# Reading an antibody interface with Cro

The target is the DNA-binding transcriptional regulator Cro from Burkholderiaceae, possibly one domain of it: MGDMDTNDPTPHPDWQMIERLGGASEVARLLGYPEKGGAQRVHNWKFRGIPADVKVKHPELFLSDLIDRAKSSDDTQPPVGDVAGEGE

The starting binder is an antibody Fv: VH: EVQLVQSGAEVKKPGESLKISCRGSGYSLTSALIGWVRQMPGKGLEWMGIILPALSFIRYSPSFQGQVTISADKSINTAYLQWSSLKASDTAMYYCARDGVDKPYSGAAFEYWGQGTLVTVSS VL: DIQMTQSPSSLSASVGDRVTITCRASQSVSNYLNWYQQKPGKTPKLLIYAVSNLQSGVPSRFSGSGSGTDFTLTISSLQPEDFATYYCQQLGIYAIISFGQGTKVEIK

Computed backbone of the complex, before any changes:
């Protein structure tokens, strides 16, 4: 995979979310970034990934990723407040 | 085992308030996406809204924005759906539902469903 | 807003028939398209998530396919217990969810 693309590294997996949302310019608009420079700011994430703080501040744009990351944090633990025994 | 247990059936008059609940077990609200779904008698499923309590994020369907309030209390692992003033047209079955525990890339696929709360609003 | 239109609204079929239900989105959705079964008097049950992934415990005669705006649920050999209403559901941008209007499958 990498050896065929020596001049053009593979984008971060997050980049698929940017493309689904309409590309760097559209995401910059959705995030409220300035028209000048906003698209470049989003484009800078292509190989680095979307900053975690951007994702959590905009759940309406990144909900599927936020849900998936929550599941990988091991939800097999009992709920806070121990409601597993409620009325059972 | 993940379970969602909803509060019992309600018979109300127009203009009254109501708050129904969805209590979870076998999971924490800190990892859950909870949705509310209406089903009017003989009709299909209608999405009302979602809550992601970990981020204090709530999104309403445009059809239900301003008509209901969705909330959660993490200390008792419970989500709520609330009306300030019921109408006869609110007569329906109301479901809460949770996304899957171990489903990567599921995109708000509701794997777990409460048993439903029947709300009847009549004069 | 993304509207989901299912076809047909209802159908009658015999045990053993191949049944195809379609769901069309008013604009392109990615892989966030799910299918549910609801039997009379029962809660909905997740069948297929993310277009084509079969939920655990769901018989292999159910399958999902599609992309863009057009999605299909297929039952390869209809069984008596498959009498139900089927719903597609999507997650769109801005965290807006919608269900199709449902397809009622009746056994002849």
């Amino acid at each position: 995979m990498g050896d065929m693309d020596t001049n053009d590294p593979t984008p971060h997996p997050d980049w698929q979310m940017i493309e689904r949302l309409g590309g760097a310019s559209e995401v910059a608009r959705l995030l409220g970034y300035p028209e000048k420079g906003g698209a470049q700011r989003v484009h800078n994430w292509k190989f680095r990934g979307i900053p975690a703080d951007v994702k959590v501040k905009h759940p309406e744009l990144f909900l599927s990723d936020l849900i998936d990351r929550a599941k990988s944090s091991d939800d097999t633990q009992p709920p806070v407040g121990d409601v597993a025994g409620e009325g059972e | 085992e993940v379970q969602l247990v909803q509060s019992g059936a309600e018979v109300k008059k127009p203009g009254e308030s109501l708050k129904i609940s969805c209590r979870g077990s076998g999971y924490s609200l800190t990892s859950a996406l909870i949705g509310w779904v209406r089903q009017m008698p003989g009709k299909g499923l209608e999405w009302m809204g979602i809550i992601l309590p970990a981020l204090s994020f709530i999104r309403y369907s445009p059809s239900f924005q301003g008509q209901v309030t969705i909330s959660a209390d993490k200390s008792i692992n419970t989500a709520y759906l609330q009306w300030s003033s019921l109408k006869a047209s609110d007569t329906a079955m109301y479901y809460c539902a949770r996304d899957g525990v171990d489903k990567p890339y599921s995109g708000a696929a509701f794997e777990y469903w409460g048993q439903g709360t029947l709300v009847t609003v009549s004069s | 807003d993304i509207q989901m239109t299912q076809s047909p609204s209802s159908l009658s079929a015999s045990v053993g028939d191949r049944v195809t239900i379609t769901c069309r989105a008013s604009q392109s959705v990615s892989n966030y398209l799910n299918w549910y079964q609801q039997k009379p008097g029962k809660t909905p049950k997740l069948l297929i998530y993310a277009v084509s992934n079969l939920q655990s415990g769901v018989p292999s005669r159910f399958s999902g396919s599609g992309s863009g705006t057009d999605f299909t649920l297929t039952i390869s050999s209809l069984q008596p217990e498959d009498f139900a209403t089927y719903y597609c559901q999507q997650l769109g941008i801005y965290a807006i969810i919608s269900f199709g209007q449902g397809t009622k499958v009746e056994i002849k």

The site is largely helical. Target L63, L66 and I67 form a hydrophobic stretch, with E60 toward one end and D68 and K71 toward the other, while L21, L30 and L61 offer more nonpolar surface. All structures and binding effects here are computed, not measured, and may be mistaken.

Binder residues are marked HC (heavy chain) or LC (light chain), and unmarked residues are the target's. Numbering is sequential along each chain. Each step mutates the incumbent, the best design so far.

## The loops around target E60 and K71

Step 1. How would you describe the impact of HC S28E with HC F57M on binding?

Result: Strongly negative, by prediction. In the incumbent, HC F57 rests against target P59, E60 and L63, while HC S28 has no lasting contact. Flexible methionine may replace that flat ring poorly, but the variant cannot be placed reliably, so its contacts are unknown.

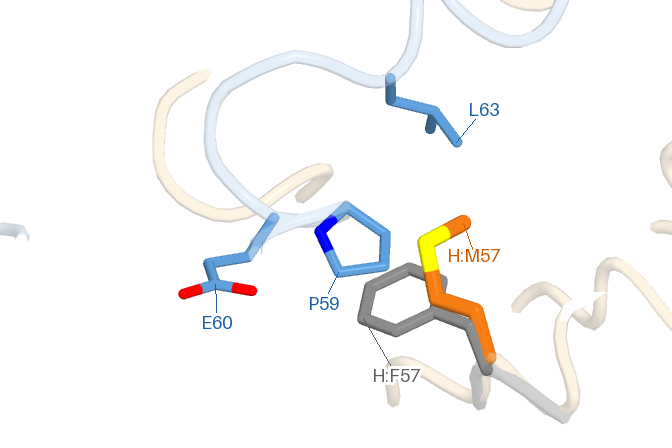
HC F57M laid onto the earlier pose near target P59, E60 and L63, with the old side chain gray, the new one orange and target residues blue. Only one of the repeated predictions is pictured each time, with dashes for its possible hydrogen bonds; the text goes by what most predictions agree on, which may be fewer bonds.

Step 2. Would HC G100P with LC Y94K bind any differently from the incumbent?

Result: Yes, far more weakly in the model. HC G100 makes a backbone hydrogen bond to target K71. LC Y94 lies against L30 and L61 and pairs its backbone with that of E60. No dependable pose emerges, but proline could distort the first loop, and lysine would put a charge against two leucines.

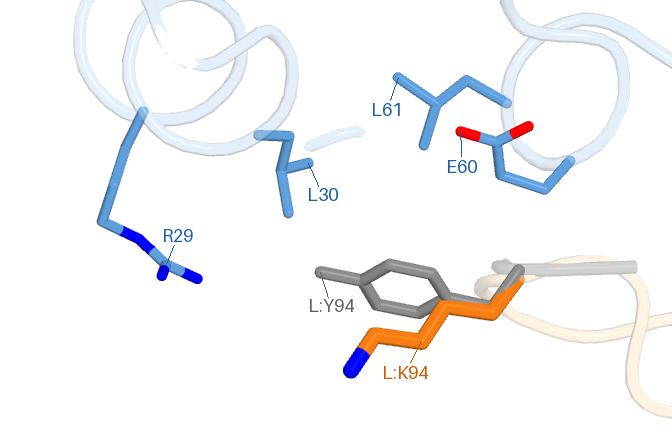
LC Y94K laid onto the earlier pose, with target R29, L30, E60 and L61.

Step 3. Would a variant with HC S28N and HC G100D outcompete the incumbent?

Result: No, it is predicted to lose. Of the two original residues, only HC G100 holds the target steadily, at K71. That spot may need glycine's small size or flexibility, though the variant's placement is too uncertain to tell.

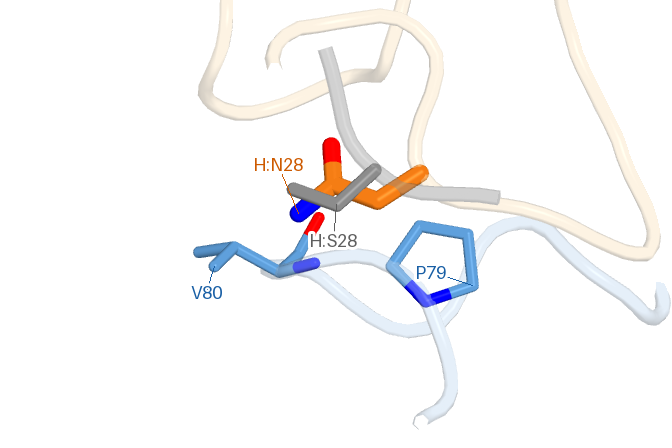
HC S28N laid onto the earlier pose, with target P79 and V80.

Step 4. Which direction does binding move with HC S28K and HC F57L?

Result: Downward, as computed. Leucine keeps HC 57 hydrophobic but may cover target P59, E60 and L63 less well than a ring. With no trustworthy pose, and HC 28 changing too, this remains an inference.

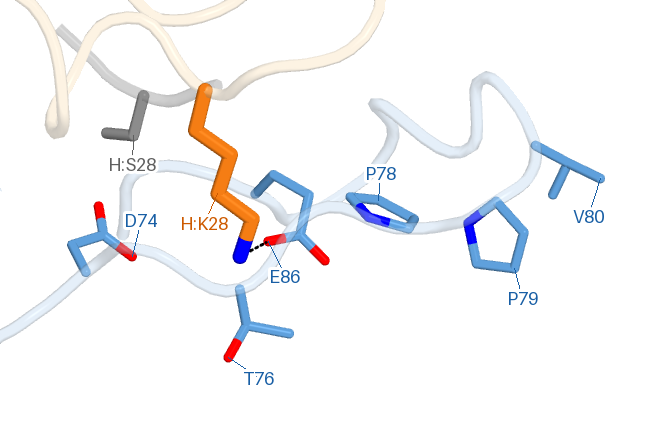
HC S28K, with target D74, T76, P78, P79, V80 and E86.

Step 5. Should we consider HC Y27F with LC A95P a downgrade?

Result: Yes, a predicted downgrade, so the starting design remains the incumbent. HC Y27 has no stable contact here, whereas LC A95 touches target E60 and bonds to it backbone to backbone. Proline lacks an amide hydrogen and could disrupt that pairing, although the new pose is unresolved.

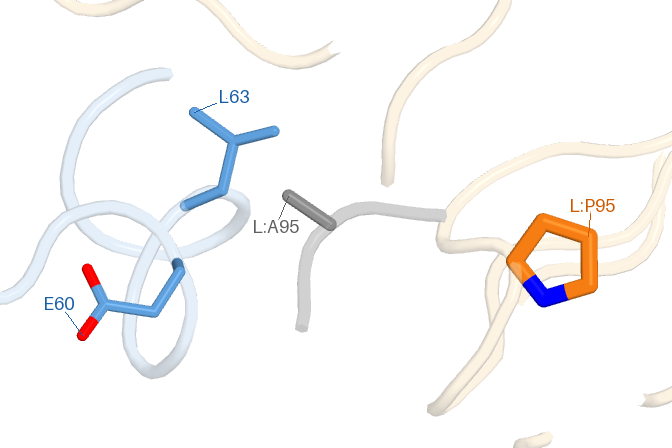
LC A95P laid onto the earlier pose, with target E60 and L63.

## The hydrophobic surface around target L61 and L63

Step 6. In which direction do HC L52F and LC Y94F shift affinity?

Result: Upward; predicted affinity rises, and both mutations carry forward. HC L52 only grazes target L63, but phenylalanine reaches L63, L66, I67 and A70. LC F94 keeps the tyrosine's contacts with L30, L61 and E60. The binder shifts, and HC L33 leaves L63. Wider nonpolar coverage is a plausible cause, though shedding a hydroxyl beside leucines may also help.

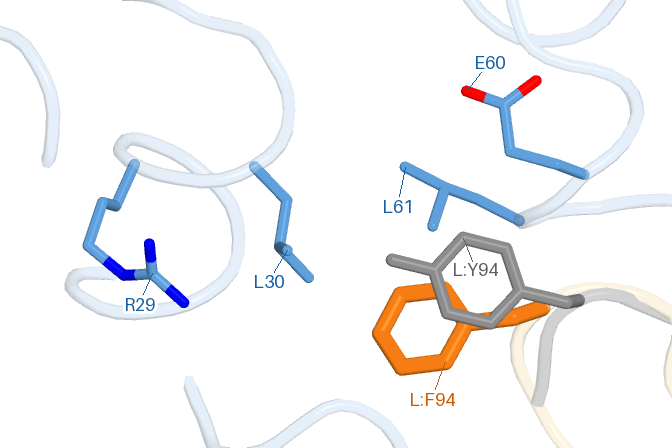
LC Y94F, with target R29, L30, E60 and L61.

Step 7. What impact do LC Y32N and LC F94Y have on binding?

Result: Negative, the model suggests. LC 32 exchanges packing against target S64 for a hydrogen bond to it, LC 94 keeps the same partners, and HC L55 picks up P59. The contacts do not clearly explain the decline: either the lost ring or the restored hydroxyl could contribute.

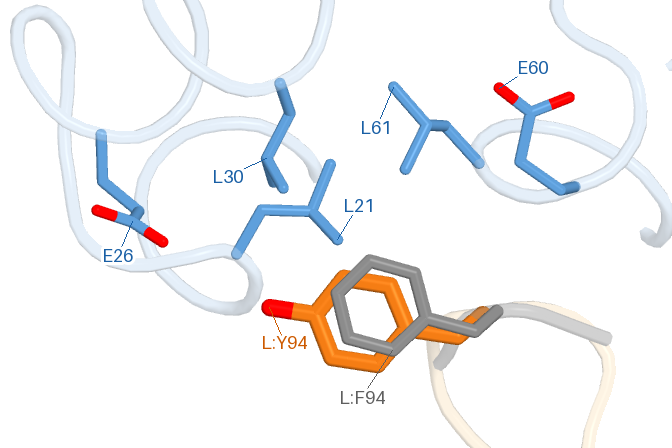
LC F94Y, with target L21, E26, L30, E60 and L61.

Step 8. Would HC F52L with LC F94N bind any differently from the incumbent?

Result: Yes, much more weakly, by prediction. In a shifted pose, HC L52 retains I67 but gives up L63, L66 and A70. LC N94 loses L30, L61 and the backbone bond, merely brushing E60. Shrinking both rings probably uncovers two hydrophobic patches at once.

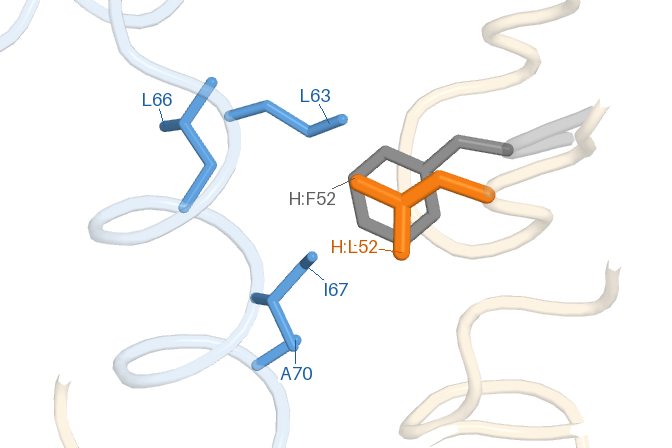
HC F52L, with target L63, L66, I67 and A70.

Step 9. Would a variant with HC A54L and LC I97F outcompete the incumbent?

Result: Yes, it is expected to, and it becomes the incumbent. Neither original residue has a steady partner. The pose adjusts, LC F97 settles against target L63, and HC L54 just reaches A70. The phenylalanine's added nonpolar contact looks the likelier contributor, but the two are not separated here.

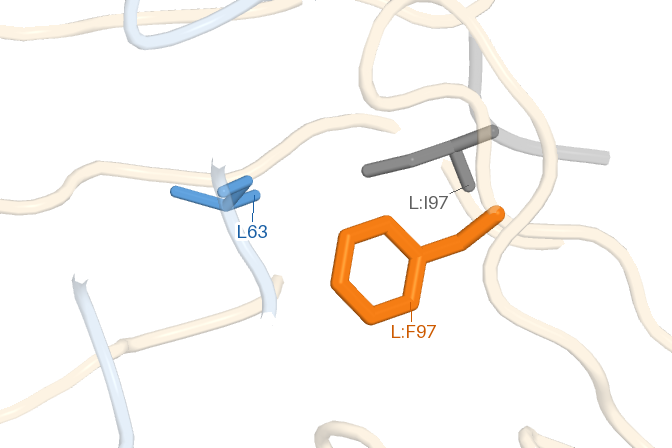
LC I97F, with target L63.

## The polar contacts at target R20, E60, D68 and K71

Step 10. Which way does binding move with LC Y32K and LC A95D?

Result: Sharply downward in the prediction. LC Y32 lies against target R20 and S64 and hydrogen-bonds to S64; lysine trades all this for a salt bridge to D68. LC D95 loses alanine's backbone bond to E60 and its packing with E60 and L63, and LC F97 also leaves L63. Aspartate may be repelled by E60, and the new salt bridge apparently cannot compensate.

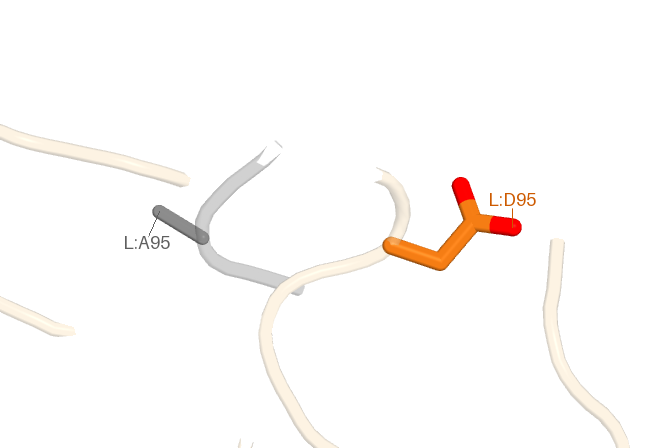
LC A95D, with the old binder laid onto the new pose and no target residue near enough to draw.

Step 11. Is HC D99H with HC Y105F a downgrade from the incumbent?

Result: Yes, a computed downgrade. HC D99 forms a salt bridge with target K71, whereas histidine leans on I67. HC 105 loses its backbone hydrogen bond to D68 and hardly meets it. The binder moves, bringing HC V101 against K71, but nonpolar contact is probably a poor substitute for a charge pair.

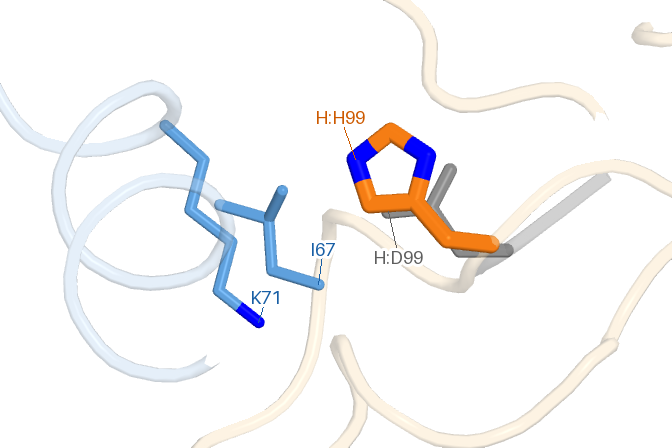
HC D99H, with target I67 and K71.

Step 12. Where do HC K103D and LC S30L take affinity?

Result: Downward; modelled affinity drops. LC L30 turns a glancing contact with target R20 into packing, while HC 103 goes from skimming K71 to skimming D68, now a like charge. As the pose changes, HC S31 gains A70, HC L54 gains Q77, and LC Y32 moves its hydrogen bond from S64 to R20. However, LC L91 leaves S64 and LC A95 leaves L63. These central losses may outweigh the gains.

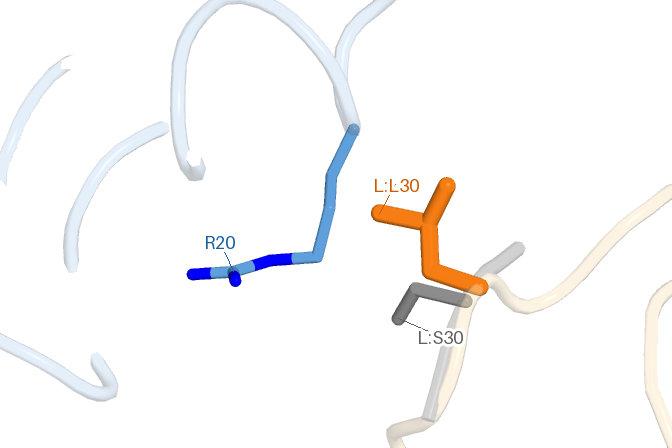
LC S30L and target R20, with the old binder laid onto the new pose.

Step 13. How would you describe the effect of HC D102N with LC Y32H?

Result: Positive, by prediction, and both join the incumbent. HC D102 has no regular partner, but asparagine rests on target T76. LC H32 still packs against S64, without tyrosine's hydrogen bond or R20 contact. HC S31 gains a backbone hydrogen bond to K71 and HC P104 meets D68, although positive HC R98 now sits near K71. Removing a negative charge may ease the approach to this acidic stretch of the target, but neither mutation is tested alone.

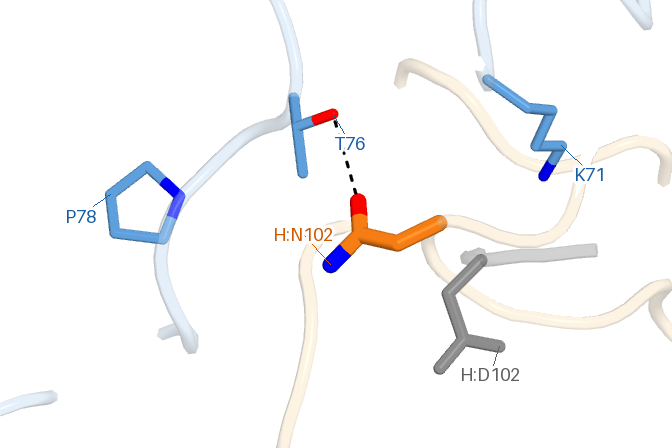
HC D102N, with target K71, T76 and P78.

Step 14. Would HC R98G with HC D99G change how tightly the binder holds?

Result: Yes, it is predicted to hold more weakly. Neither glycine keeps a contact, so the like charge near target K71 disappears along with the salt bridge. In the altered pose HC V101 meets K71, but HC P104 leaves D68 and K71, and HC Y105 loses its backbone bond to D68. Two glycines may loosen the loop as well as remove its charge pair.

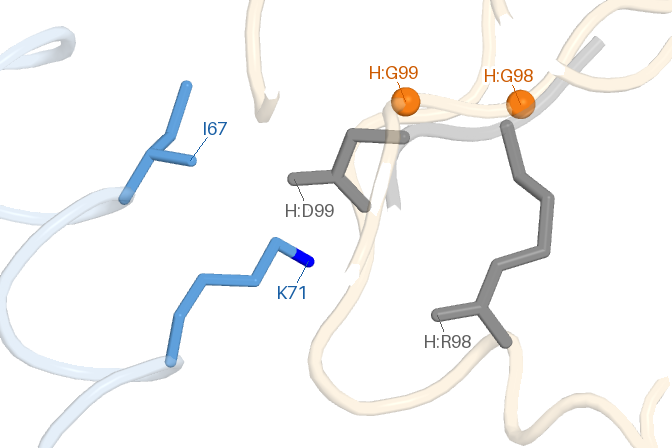
HC R98G and HC D99G, with target I67 and K71.

## The target's helix and the loop beyond it

Step 15. Would a variant with HC Y27F and HC N102Y beat the incumbent to the target?

Result: No, the model has it losing. HC Y27 lies on target P79, but phenylalanine only grazes P78. HC Y102 gives up T76 and scarcely reaches D68. The binder shifts: HC L33 regains L63, but HC S31 loses its bond to K71, and HC P104 leaves D68 and K71. Tyrosine may be too bulky at HC 102, or the hydroxyl at HC 27 may matter.

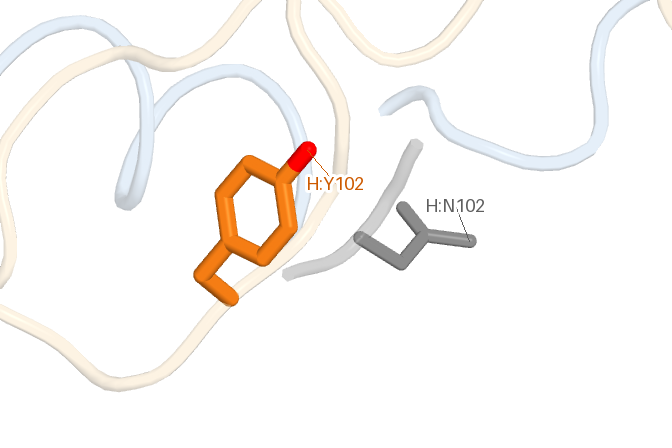
HC N102Y, with the old binder laid onto the new pose and no target residue near enough to draw.

Step 16. Which direction does binding take with HC S28N and HC S106D?

Result: Neither; predicted binding stays about flat, and the incumbent stands. HC 28 loses faint contacts with target P78 and V80. HC S106 brushes D68, while aspartate bridges to K71 but sits near that same acidic D68. The pose moves, HC S31 loses its bond to K71, and HC R98 is no longer near that lysine. Gains and losses plausibly cancel.

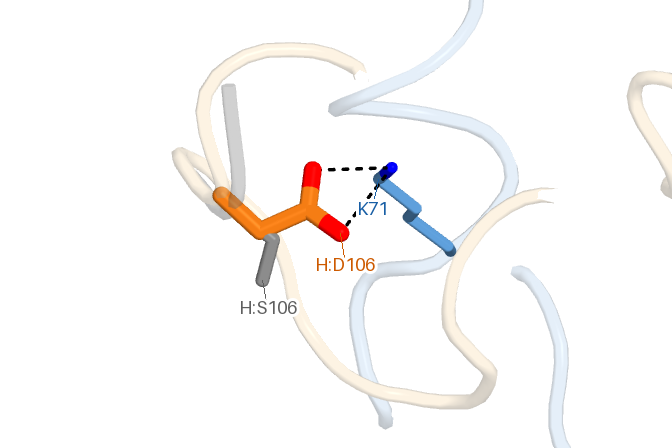
HC S106D, with target K71.

Step 17. Should HC G26S with HC F52Y count as a downgrade?

Result: No, essentially a lateral move in the model, and neither is kept. HC G26 pairs its backbone with target V80, whereas serine lightly touches P78 through G81. HC Y52 keeps I67 but loses L66 and A70. The thinner contacts do not explain the even outcome, though an aromatic ring remains.

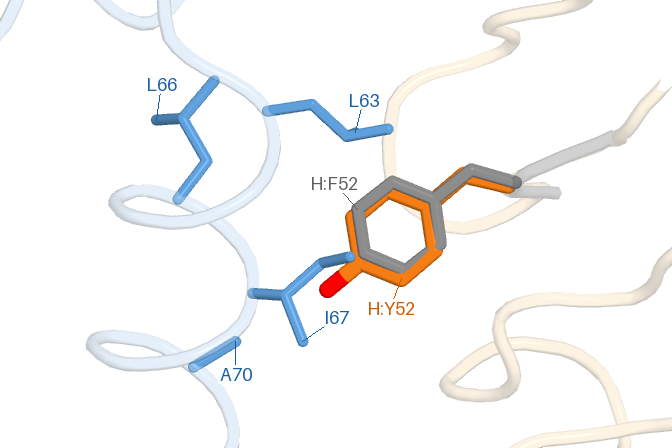
HC F52Y, with target L63, L66, I67 and A70.

Step 18. In which direction do HC K103R and LC F97I shift affinity?

Result: Downward; affinity is expected to drop. HC 103 exchanges a slight touch on target K71 for packing against S72, and LC I97 no longer reaches L63. The binder repositions, HC P104 leaves D68 and K71, and HC Y105 loses its backbone bond to D68. Together with step 9, this suggests a role for the ring at LC 97, although arginine may also disturb its own loop.

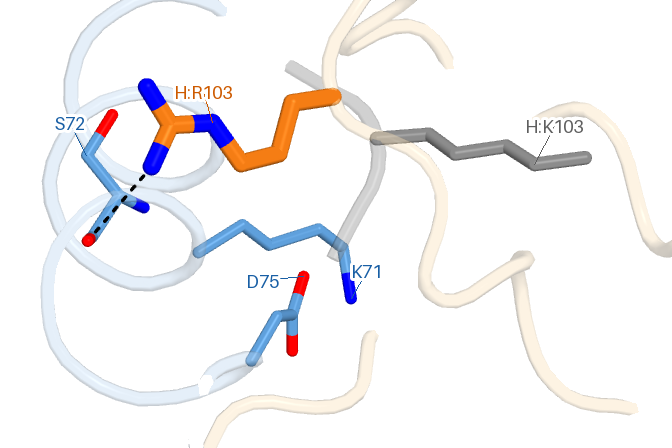
HC K103R, with target K71, S72 and D75.

## The whole interface

The overall best design comes from step 13. It carries HC L52F, HC A54L, HC D102N, LC Y32H, LC Y94F and LC I97F. Its interface is modelled with confidence, and it is predicted to bind far better than the start.

Its sequence is: VH: EVQLVQSGAEVKKPGESLKISCRGSGYSLTSALIGWVRQMPGKGLEWMGIIFPLLSFIRYSPSFQGQVTISADKSINTAYLQWSSLKASDTAMYYCARDGVNKPYSGAAFEYWGQGTLVTVSS VL: DIQMTQSPSSLSASVGDRVTITCRASQSVSNHLNWYQQKPGKTPKLLIYAVSNLQSGVPSRFSGSGSGTDFTLTISSLQPEDFATYYCQQLGIFAIFSFGQGTKVEIK

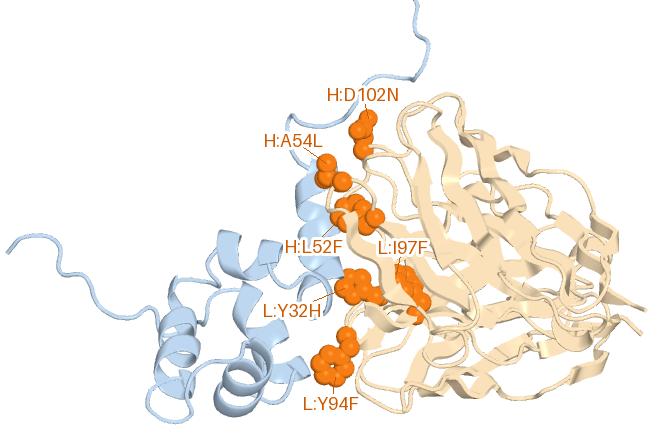
The final complex, with the target pale blue, the binder pale orange and side chains that differ from the start as orange spheres.

So what does Cro want from a binder? The mutations come in pairs, so each preference is an inference. The predictions chiefly favor aromatic rings on the hydrophobic surface: HC F52 on target L66, I67 and A70, HC F57 on P59, E60 and L63, LC F94 on L21, L30 and L61, and LC F97 on L63. Tyrosine also appears tolerated at HC 52.

Around that core, they favor acidic HC D99 facing K71, and small HC G100 and LC A95 where backbone hydrogen bonds reach K71 and E60. At the edges, they favor neutral HC N102 by T76 together with LC H32 by S64.

They argue against replacing the core rings with non-aromatic side chains, placing charge at LC 94 or LC 95, putting proline at HC 100 or LC 95, and giving up the salt bridge to target K71.